# Reading a minibinder's interface, swap by swap

The binder covers a surface of loops and neighbouring helices, where exposed aromatic and aliphatic side chains lie between charged ones. This surface belongs to an antitoxin SocA-like Panacea domain-containing protein from Coriobacteriia.

Target sequence: MASILDVAEYILEKTGYVSTMKLQKLAFYSNALSLVETHRPLFPETFQAWVNGPVSLELYRRHRGRFIIGPGDIAPNPKIVQPLSEHERSFVDRTLHVLGDYEGDQLSGLSHGEAPWSDARQGCGDSDRCSVVISNEAIEGFYASRRCDNPLFLGGEN

Starting binder, a helical miniprotein of 63 residues: SEEELIIFLINLAIKGILSSRTVLKILKEKASKSKKFQETLDEVYRELKGDPLFKKHFGKFVA

A model of the two together, with the target as the first chain:
Amino acid sequence: MASILDVAEYILEKTGYVSTMKLQKLAFYSNALSLVETHRPLFPETFQAWVNGPVSLELYRRHRGRFIIGPGDIAPNPKIVQPLSEHERSFVDRTLHVLGDYEGDQLSGLSHGEAPWSDARQGCGDSDRCSVVISNEAIEGFYASRRCDNPLFLGGEN
Amino acid sequence: SEEELIIFLINLAIKGILSSRTVLKILKEKASKSKKFQETLDEVYRELKGDPLFKKHFGKFVA
């Protein structure tokens, strides 16, 4: 199973330089696509319900203190990167096809309108950061449901 | 200097002369072409990340 760091580095290889918000959200939606389609996460790391949308702490630790990030910036050893399988890459490639032109603020706004984040925020009060985990069950349940109008999950065959 | 350019561009967004997305696009392009620029941008961001005006105009781009 890939790590979120392997996935994030692949995202950066495909996108080039992006804001750190955009990186986090693209990783979140790639994982959500895997959960909907395979009933398994793309990576074992989880997302917390931070004020501007889902954030993985493991990925945050690699980009903390950064505004804009690019290829080679996430891997702990840039020369030692575990490649993704073709199947694993497909979730990222499809996410980028649909959402890749959204900016980080648009992706943040998209996540705010969706139950996995909004339900988890009910346990957070007004905290900017919140350790409440958005469960894989909540993610899969919403993005597979008829309530979801996110274009990544509406394409063709639901 | 690169620091002065970065601060200038950020202030253009704060003053409403350019949109925050336009400034973000310029910063991304410059960082992609110069590692020194990216390192300077990281330093400026760490100085500004707690600033209320920076957060108002750029907070939704920073995770």

All structures and binding outcomes here are computer predictions, not measurements. Each candidate carries swaps in the binder and is compared with the parent, the best design so far, which it replaces only if predicted to bind better.

## Candidate 1

Q: After D42E/R46M, is the binder predicted to bind more or less avidly?

A: Far less avidly, and no reliable pose emerges. In the parent's helix 3, D42 forms a salt bridge with target R66, and R46 rests against target G65. A longer acid might misalign that bridge, while methionine removes a charge.

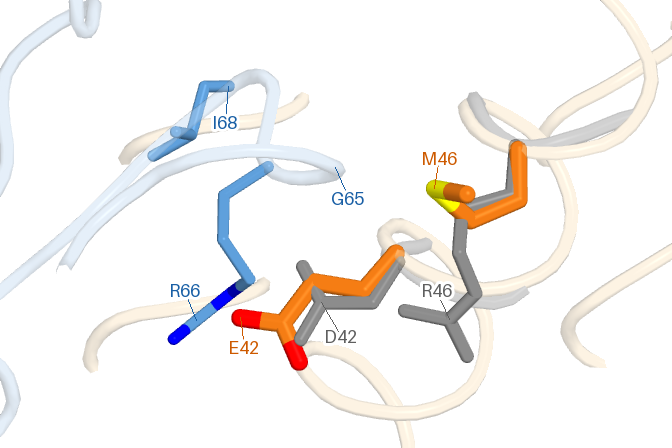
D42E/R46M overlaid on the parent's pose near target G65, R66 and I68, with old side chains gray, new ones orange and target residues blue. In every panel, a dashed line is a polar contact in that particular model; only those that persist from model to model count as bonds in the text.

## Candidate 2

Q: Is F58V/A63Q modelled as a stronger binder than the parent, or a weaker one?

A: A much weaker one. F58 in helix 4 leans on target F67, and the terminal A63 nestles against target T20, M21 and Q24. Neither replacement keeps steady contact, perhaps because valine is too short and glutamine too bulky.

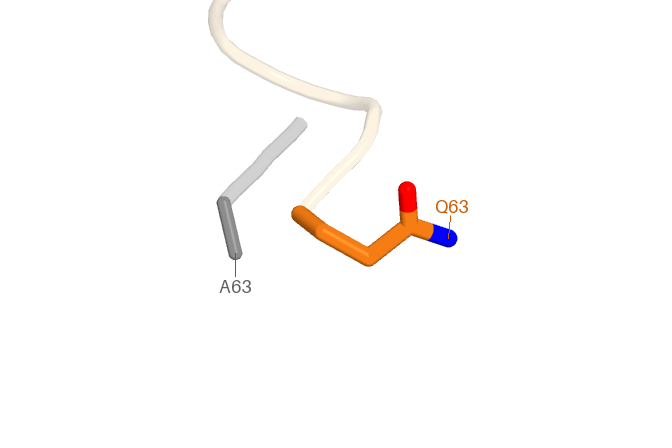
A63Q, with the old binder overlaid on the new pose and no target residue near enough to draw.

## Candidate 3

Q: In which direction does L24V/K28E push predicted binding?

A: Upward, making this the new parent. In helix 2, V24 keeps leucine's contact with target F67 but releases S19 and I68. E28 trades lysine's salt bridge with target E103 for a hydrogen bond to the target's S19 backbone, despite sitting near E103's like charge. Binder K25 now reaches E103, and binder L27 reaches F67, so the helix may be seated better.

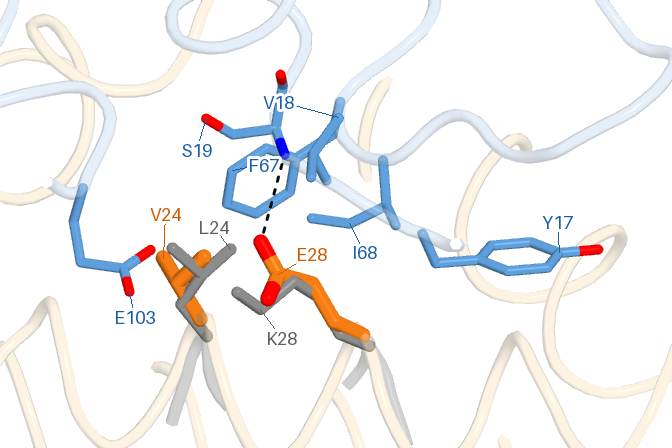
L24V/K28E beside target Y17, V18, S19, F67, I68 and E103.

## Candidate 4

Q: Does L41A/F54L raise predicted binding?

A: It doesn't; binding is about flat, so the parent stays. Position 41 in helix 3 loses target I68 and only grazes F67, while position 54 in helix 4 leaves F67. New hydrogen bonds from binder D42 to the backbone of those target residues may compensate.

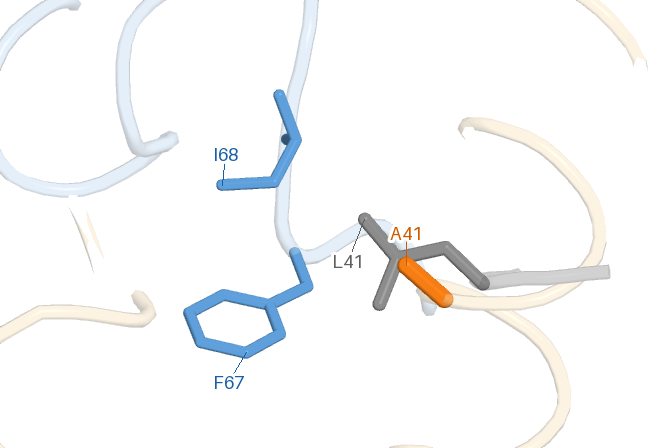
L41A beside target F67 and I68.

## Candidate 5

Q: With E28K/E29D, should we expect more or less avid binding?

A: Far less avid, with no dependable pose. Restoring lysine removes the glutamate that bonds to the target's S19 backbone. E29 has no steady target contact, but aspartate favors helices less and could unsettle helix 2.

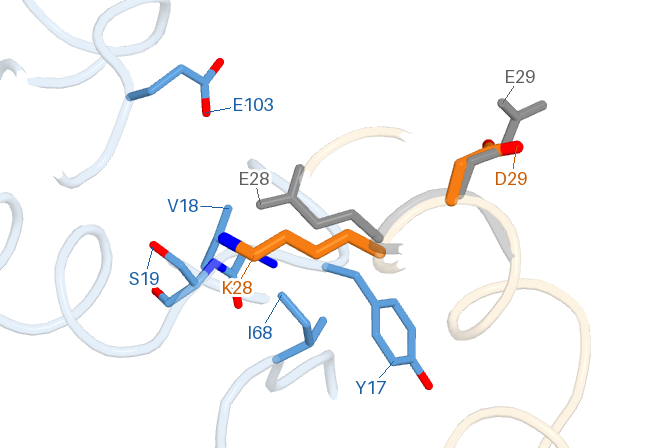
E28K/E29D overlaid on the parent's pose near target Y17, S19 and E103.

## Candidate 6

Q: Which better describes F61V/A63D in the model, stronger or weaker?

A: Much weaker, and the binder cannot be placed reliably. The parent's F61 makes backbone hydrogen bonds with target S19 and M21 and touches D105. Branched valine could disturb that geometry, while aspartate brings charge into A63's snug site.

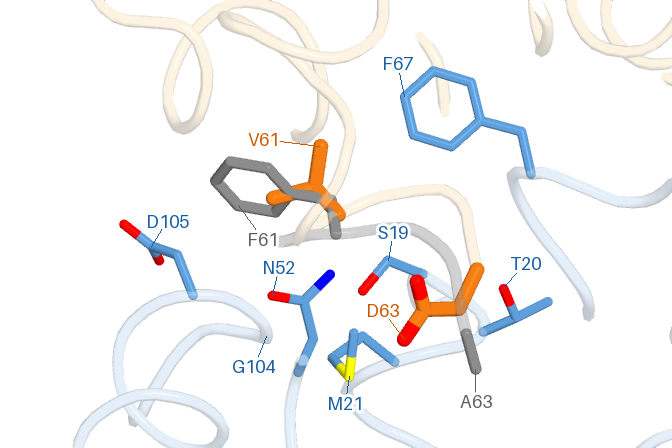
F61V/A63D overlaid on the parent's pose near target S19, T20, M21 and D105.

## Candidate 7

Q: Which way does R21K/V62E move computed binding?

A: Sharply downward. In helix 2, K21 hydrogen-bonds to target Q106 but lacks arginine's salt bridge with D105, and binder K60 loses its backbone bond to D105 too. E62, in the tail, still touches target F67, a poor partner for a charge.

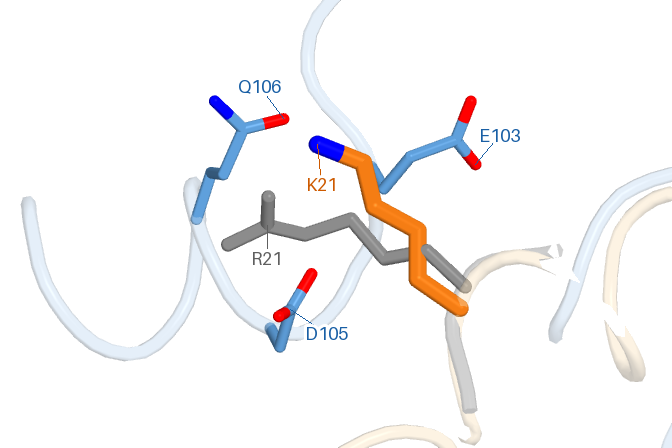
R21K beside target E103, D105 and Q106.

## Candidate 8

Q: Is L27E/G59A predicted to raise binding?

A: It isn't; it lowers it greatly, leaving no trustworthy pose. L27 in helix 2 lies against target F67 and I68, where burying an acid is probably costly. G59 in helix 4 bonds through its backbone to target N52, possibly in a shape alanine resists.

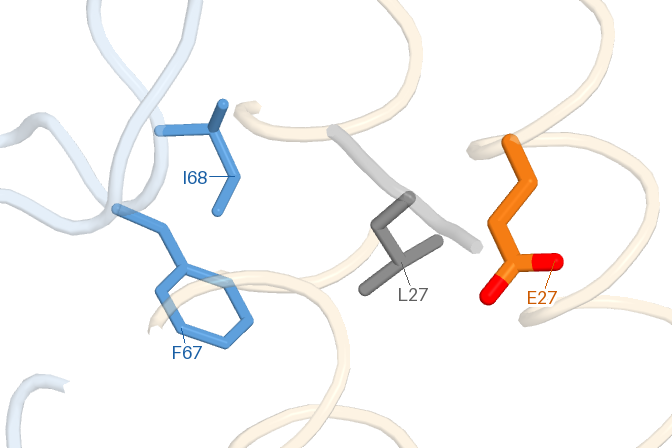
L27E overlaid on the parent's pose near target F67 and I68.

## Candidate 9

Q: After R21Y/V62Q, is modelled binding more or less avid?

A: Much less avid. Y21 touches only target E103, giving up Q106 and the D105 salt bridge that a neutral ring cannot make. Q62 stays against target F67 but puts a polar group on that hydrophobic surface.

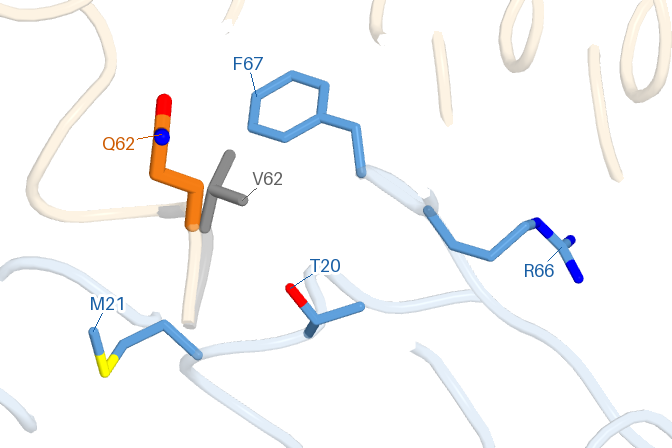
V62Q beside target T20, M21, R66 and F67.

## Candidate 10

Q: Is K25G/L41I expected to be a stronger binder or a weaker one?

A: Neither; it is roughly equivalent and is not kept. G25 drops lysine's salt bridge with target E103, while I41 adds target F67 to its I68 contact. Either the bridge matters little or the extra packing offsets it.

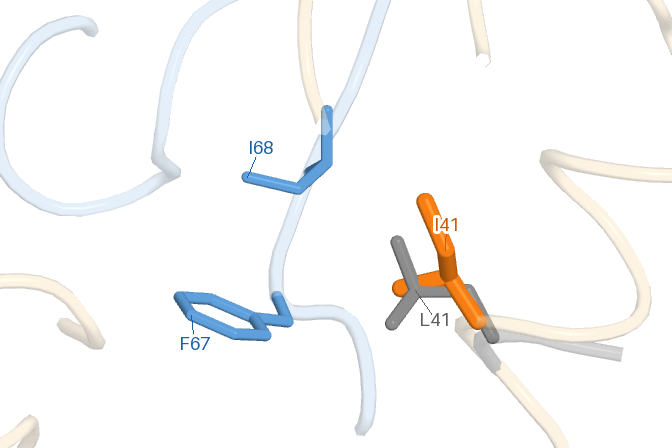
L41I beside target F67 and I68.

## Candidate 11

Q: In which direction does Y45M/F61Y push modelled binding?

A: Nowhere much, so the parent stands. M45 in helix 3 retains target F67 but loses G65 and R66. Y61 preserves the backbone bonds and adds a hydrogen bond to target D105, so loss and gain may balance.

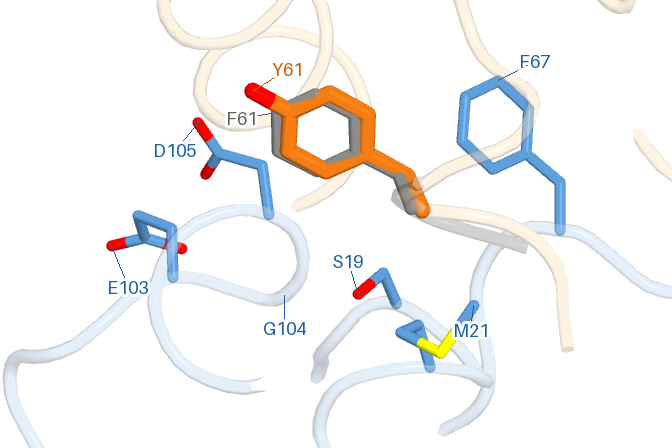
F61Y beside target S19, M21, F67 and D105.

## Candidate 12

Q: Does F61H/A63Y raise computed binding?

A: It doesn't; it lowers it. H61 keeps phenylalanine's contacts. Y63 spreads onto target W50, V55, Y60 and H63 and hydrogen-bonds to target K25, but loses the backbone bond to T20. That bond may matter more than the added surface.

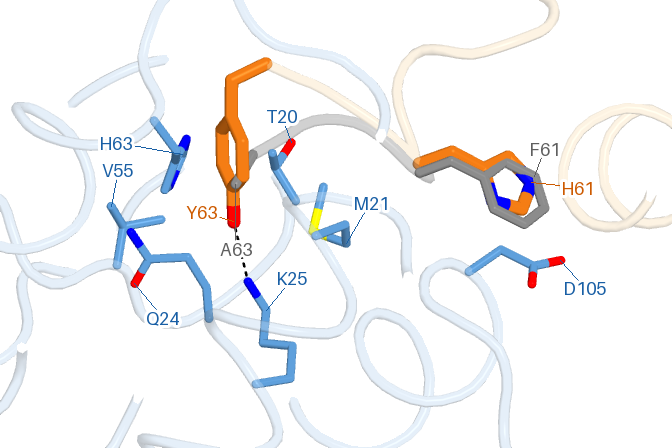
F61H/A63Y beside target T20, M21, K25, H63 and D105.

## Candidate 13

Q: After N11Q/K60R, is the binder predicted to bind more or less avidly?

A: More avidly, and it becomes the parent. R60 in helix 4 keeps lysine's backbone bond with target D105, while its broader tip reaches S108 and hydrogen-bonds to H112. Position 11 in helix 1 has no steady target contact either way, so arginine is the likelier contributor, though it is not tested alone.

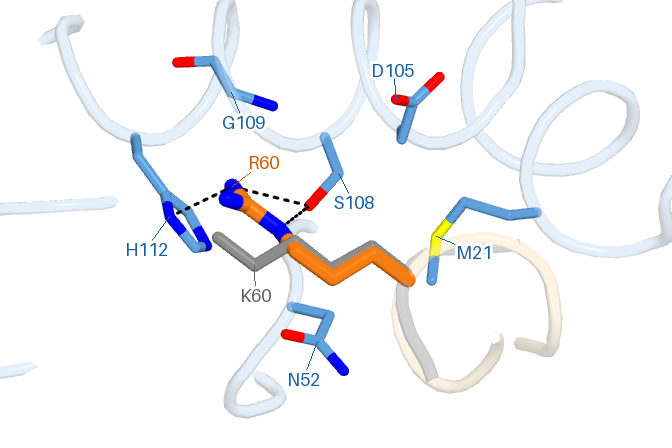
K60R beside target D105, S108, G109 and H112.

## Candidate 14

Q: Does the model make R60H/A63M a stronger binder or a weaker one?

A: A far weaker one. The shorter H60 bonds to target N52 but no longer reaches S108 or H112. M63 keeps the backbone bond to target T20 and extends to V55 and H63, possibly crowding the site.

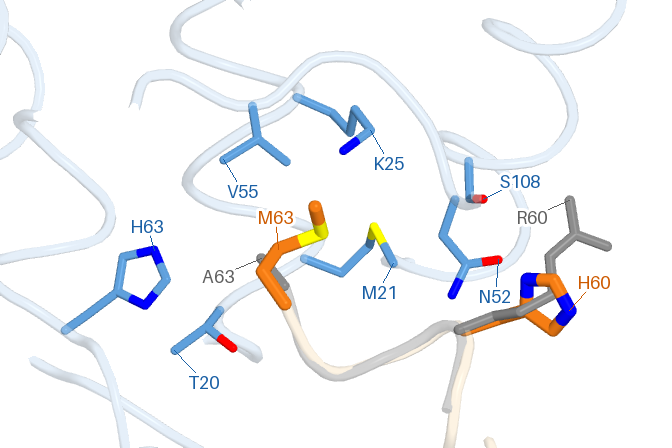
R60H/A63M beside target T20, N52, V55, H63 and S108.

## Candidate 15

Q: Which way does R21H/A63N push predicted binding?

A: Steeply downward. H21 offers target D105 a hydrogen bond in place of a salt bridge, probably a weaker link. N63 bonds to the target's T20 backbone but leaves Q24 for target Y60 and H63.

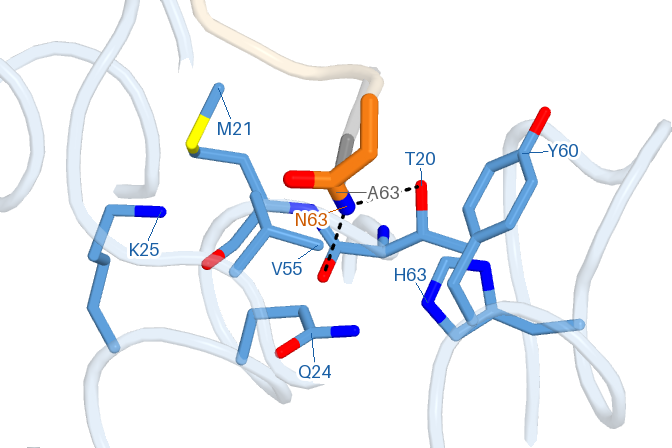
A63N beside target T20, M21, Q24, Y60 and H63.

## Candidate 16

Q: Is S32I/R60Y expected to raise binding?

A: It isn't; it lowers it greatly. I32 in helix 2 touches target Y17, as serine does. Y60 keeps the D105 backbone bond but meets target N52 instead of S108 and H112, again suggesting that arginine's reach matters.

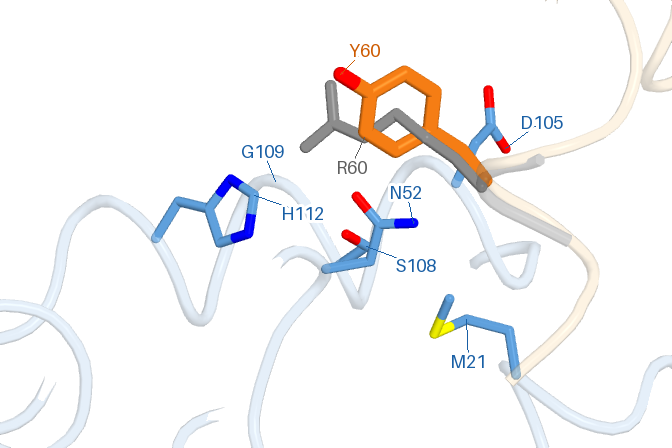
R60Y beside target N52, D105, S108 and H112.

## Candidate 17

Q: With R21Q/L27P, is computed binding more or less avid?

A: Far less avid, without a credible pose. Glutamine cannot form R21's salt bridge with target D105, and proline probably kinks helix 2 where L27 meets target F67 and I68.

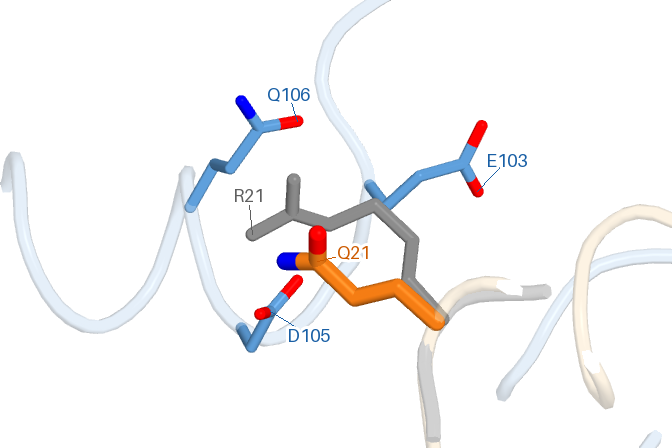
R21Q overlaid on the parent's pose near target E103, D105 and Q106.

## Candidate 18

Q: Which better describes R21K/Q38K, a stronger predicted binder or a weaker one?

A: A weaker one. K21 touches only target E103. In helix 3, K38 turns glutamine's hydrogen bond with target D73 into a salt bridge, but approaches the positive target R66. Binder D42 loses its bridge to R66, so the new pairing may not repay the losses.

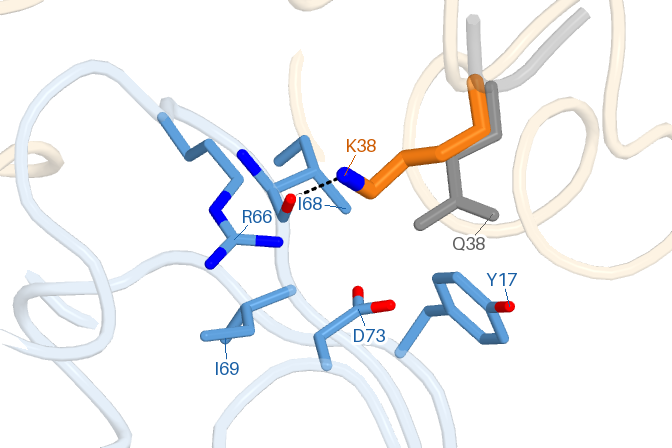
Q38K beside target Y17, R66, I68 and D73.

## Candidate 19

Q: In which direction does S32N/Y45R push computed binding?

A: Far downward. N32 gains a hydrogen bond to the target's Y17 backbone. R45 loses target G65 and sets a positive charge against R66 and F67, likely a poor substitute for tyrosine's ring. Binder Q38 also loses its bond to target D73.

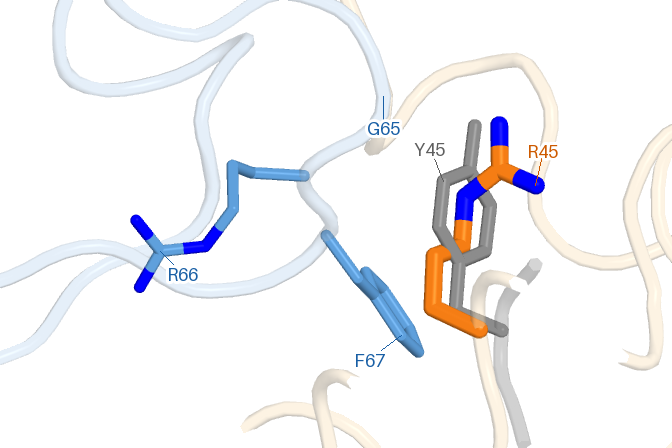
Y45R beside target G65, R66 and F67.

## What this target wants

The best design is candidate 13, combining L24V/K28E with N11Q/K60R. Its modelled interface is confident, and it is predicted to bind far better than the start.

Final sequence: SEEELIIFLIQLAIKGILSSRTVVKILEEKASKSKKFQETLDEVYRELKGDPLFKKHFGRFVA

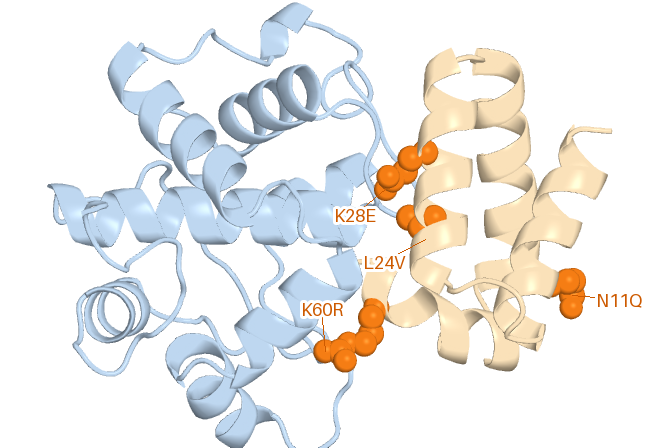
The final complex, with the target pale blue, the binder pale orange and side chains that differ from the start as orange spheres.

Because the swaps come in pairs, preferences at single positions are inferences. The predictions favor hydrophobic cover for target F67 and I68, supplied by binder V24, L27, Y45, F58 and V62. Positions 41 and 54 appear more forgiving.

Around that core, they favor arginine at binder position 21 for target D105, and at 60 to reach target S108 and H112. They also favor E28 at the target's S19 backbone, Q38 near target D73, and D42 opposite target R66. At the binder's end, phenylalanine or tyrosine at 61 and a small alanine at 63 suit the backbone bonding with target S19, T20 and M21.

The predictions disfavor replacing either arginine, enlarging residue 63, putting proline in helix 2, and placing charged or polar side chains against target F67.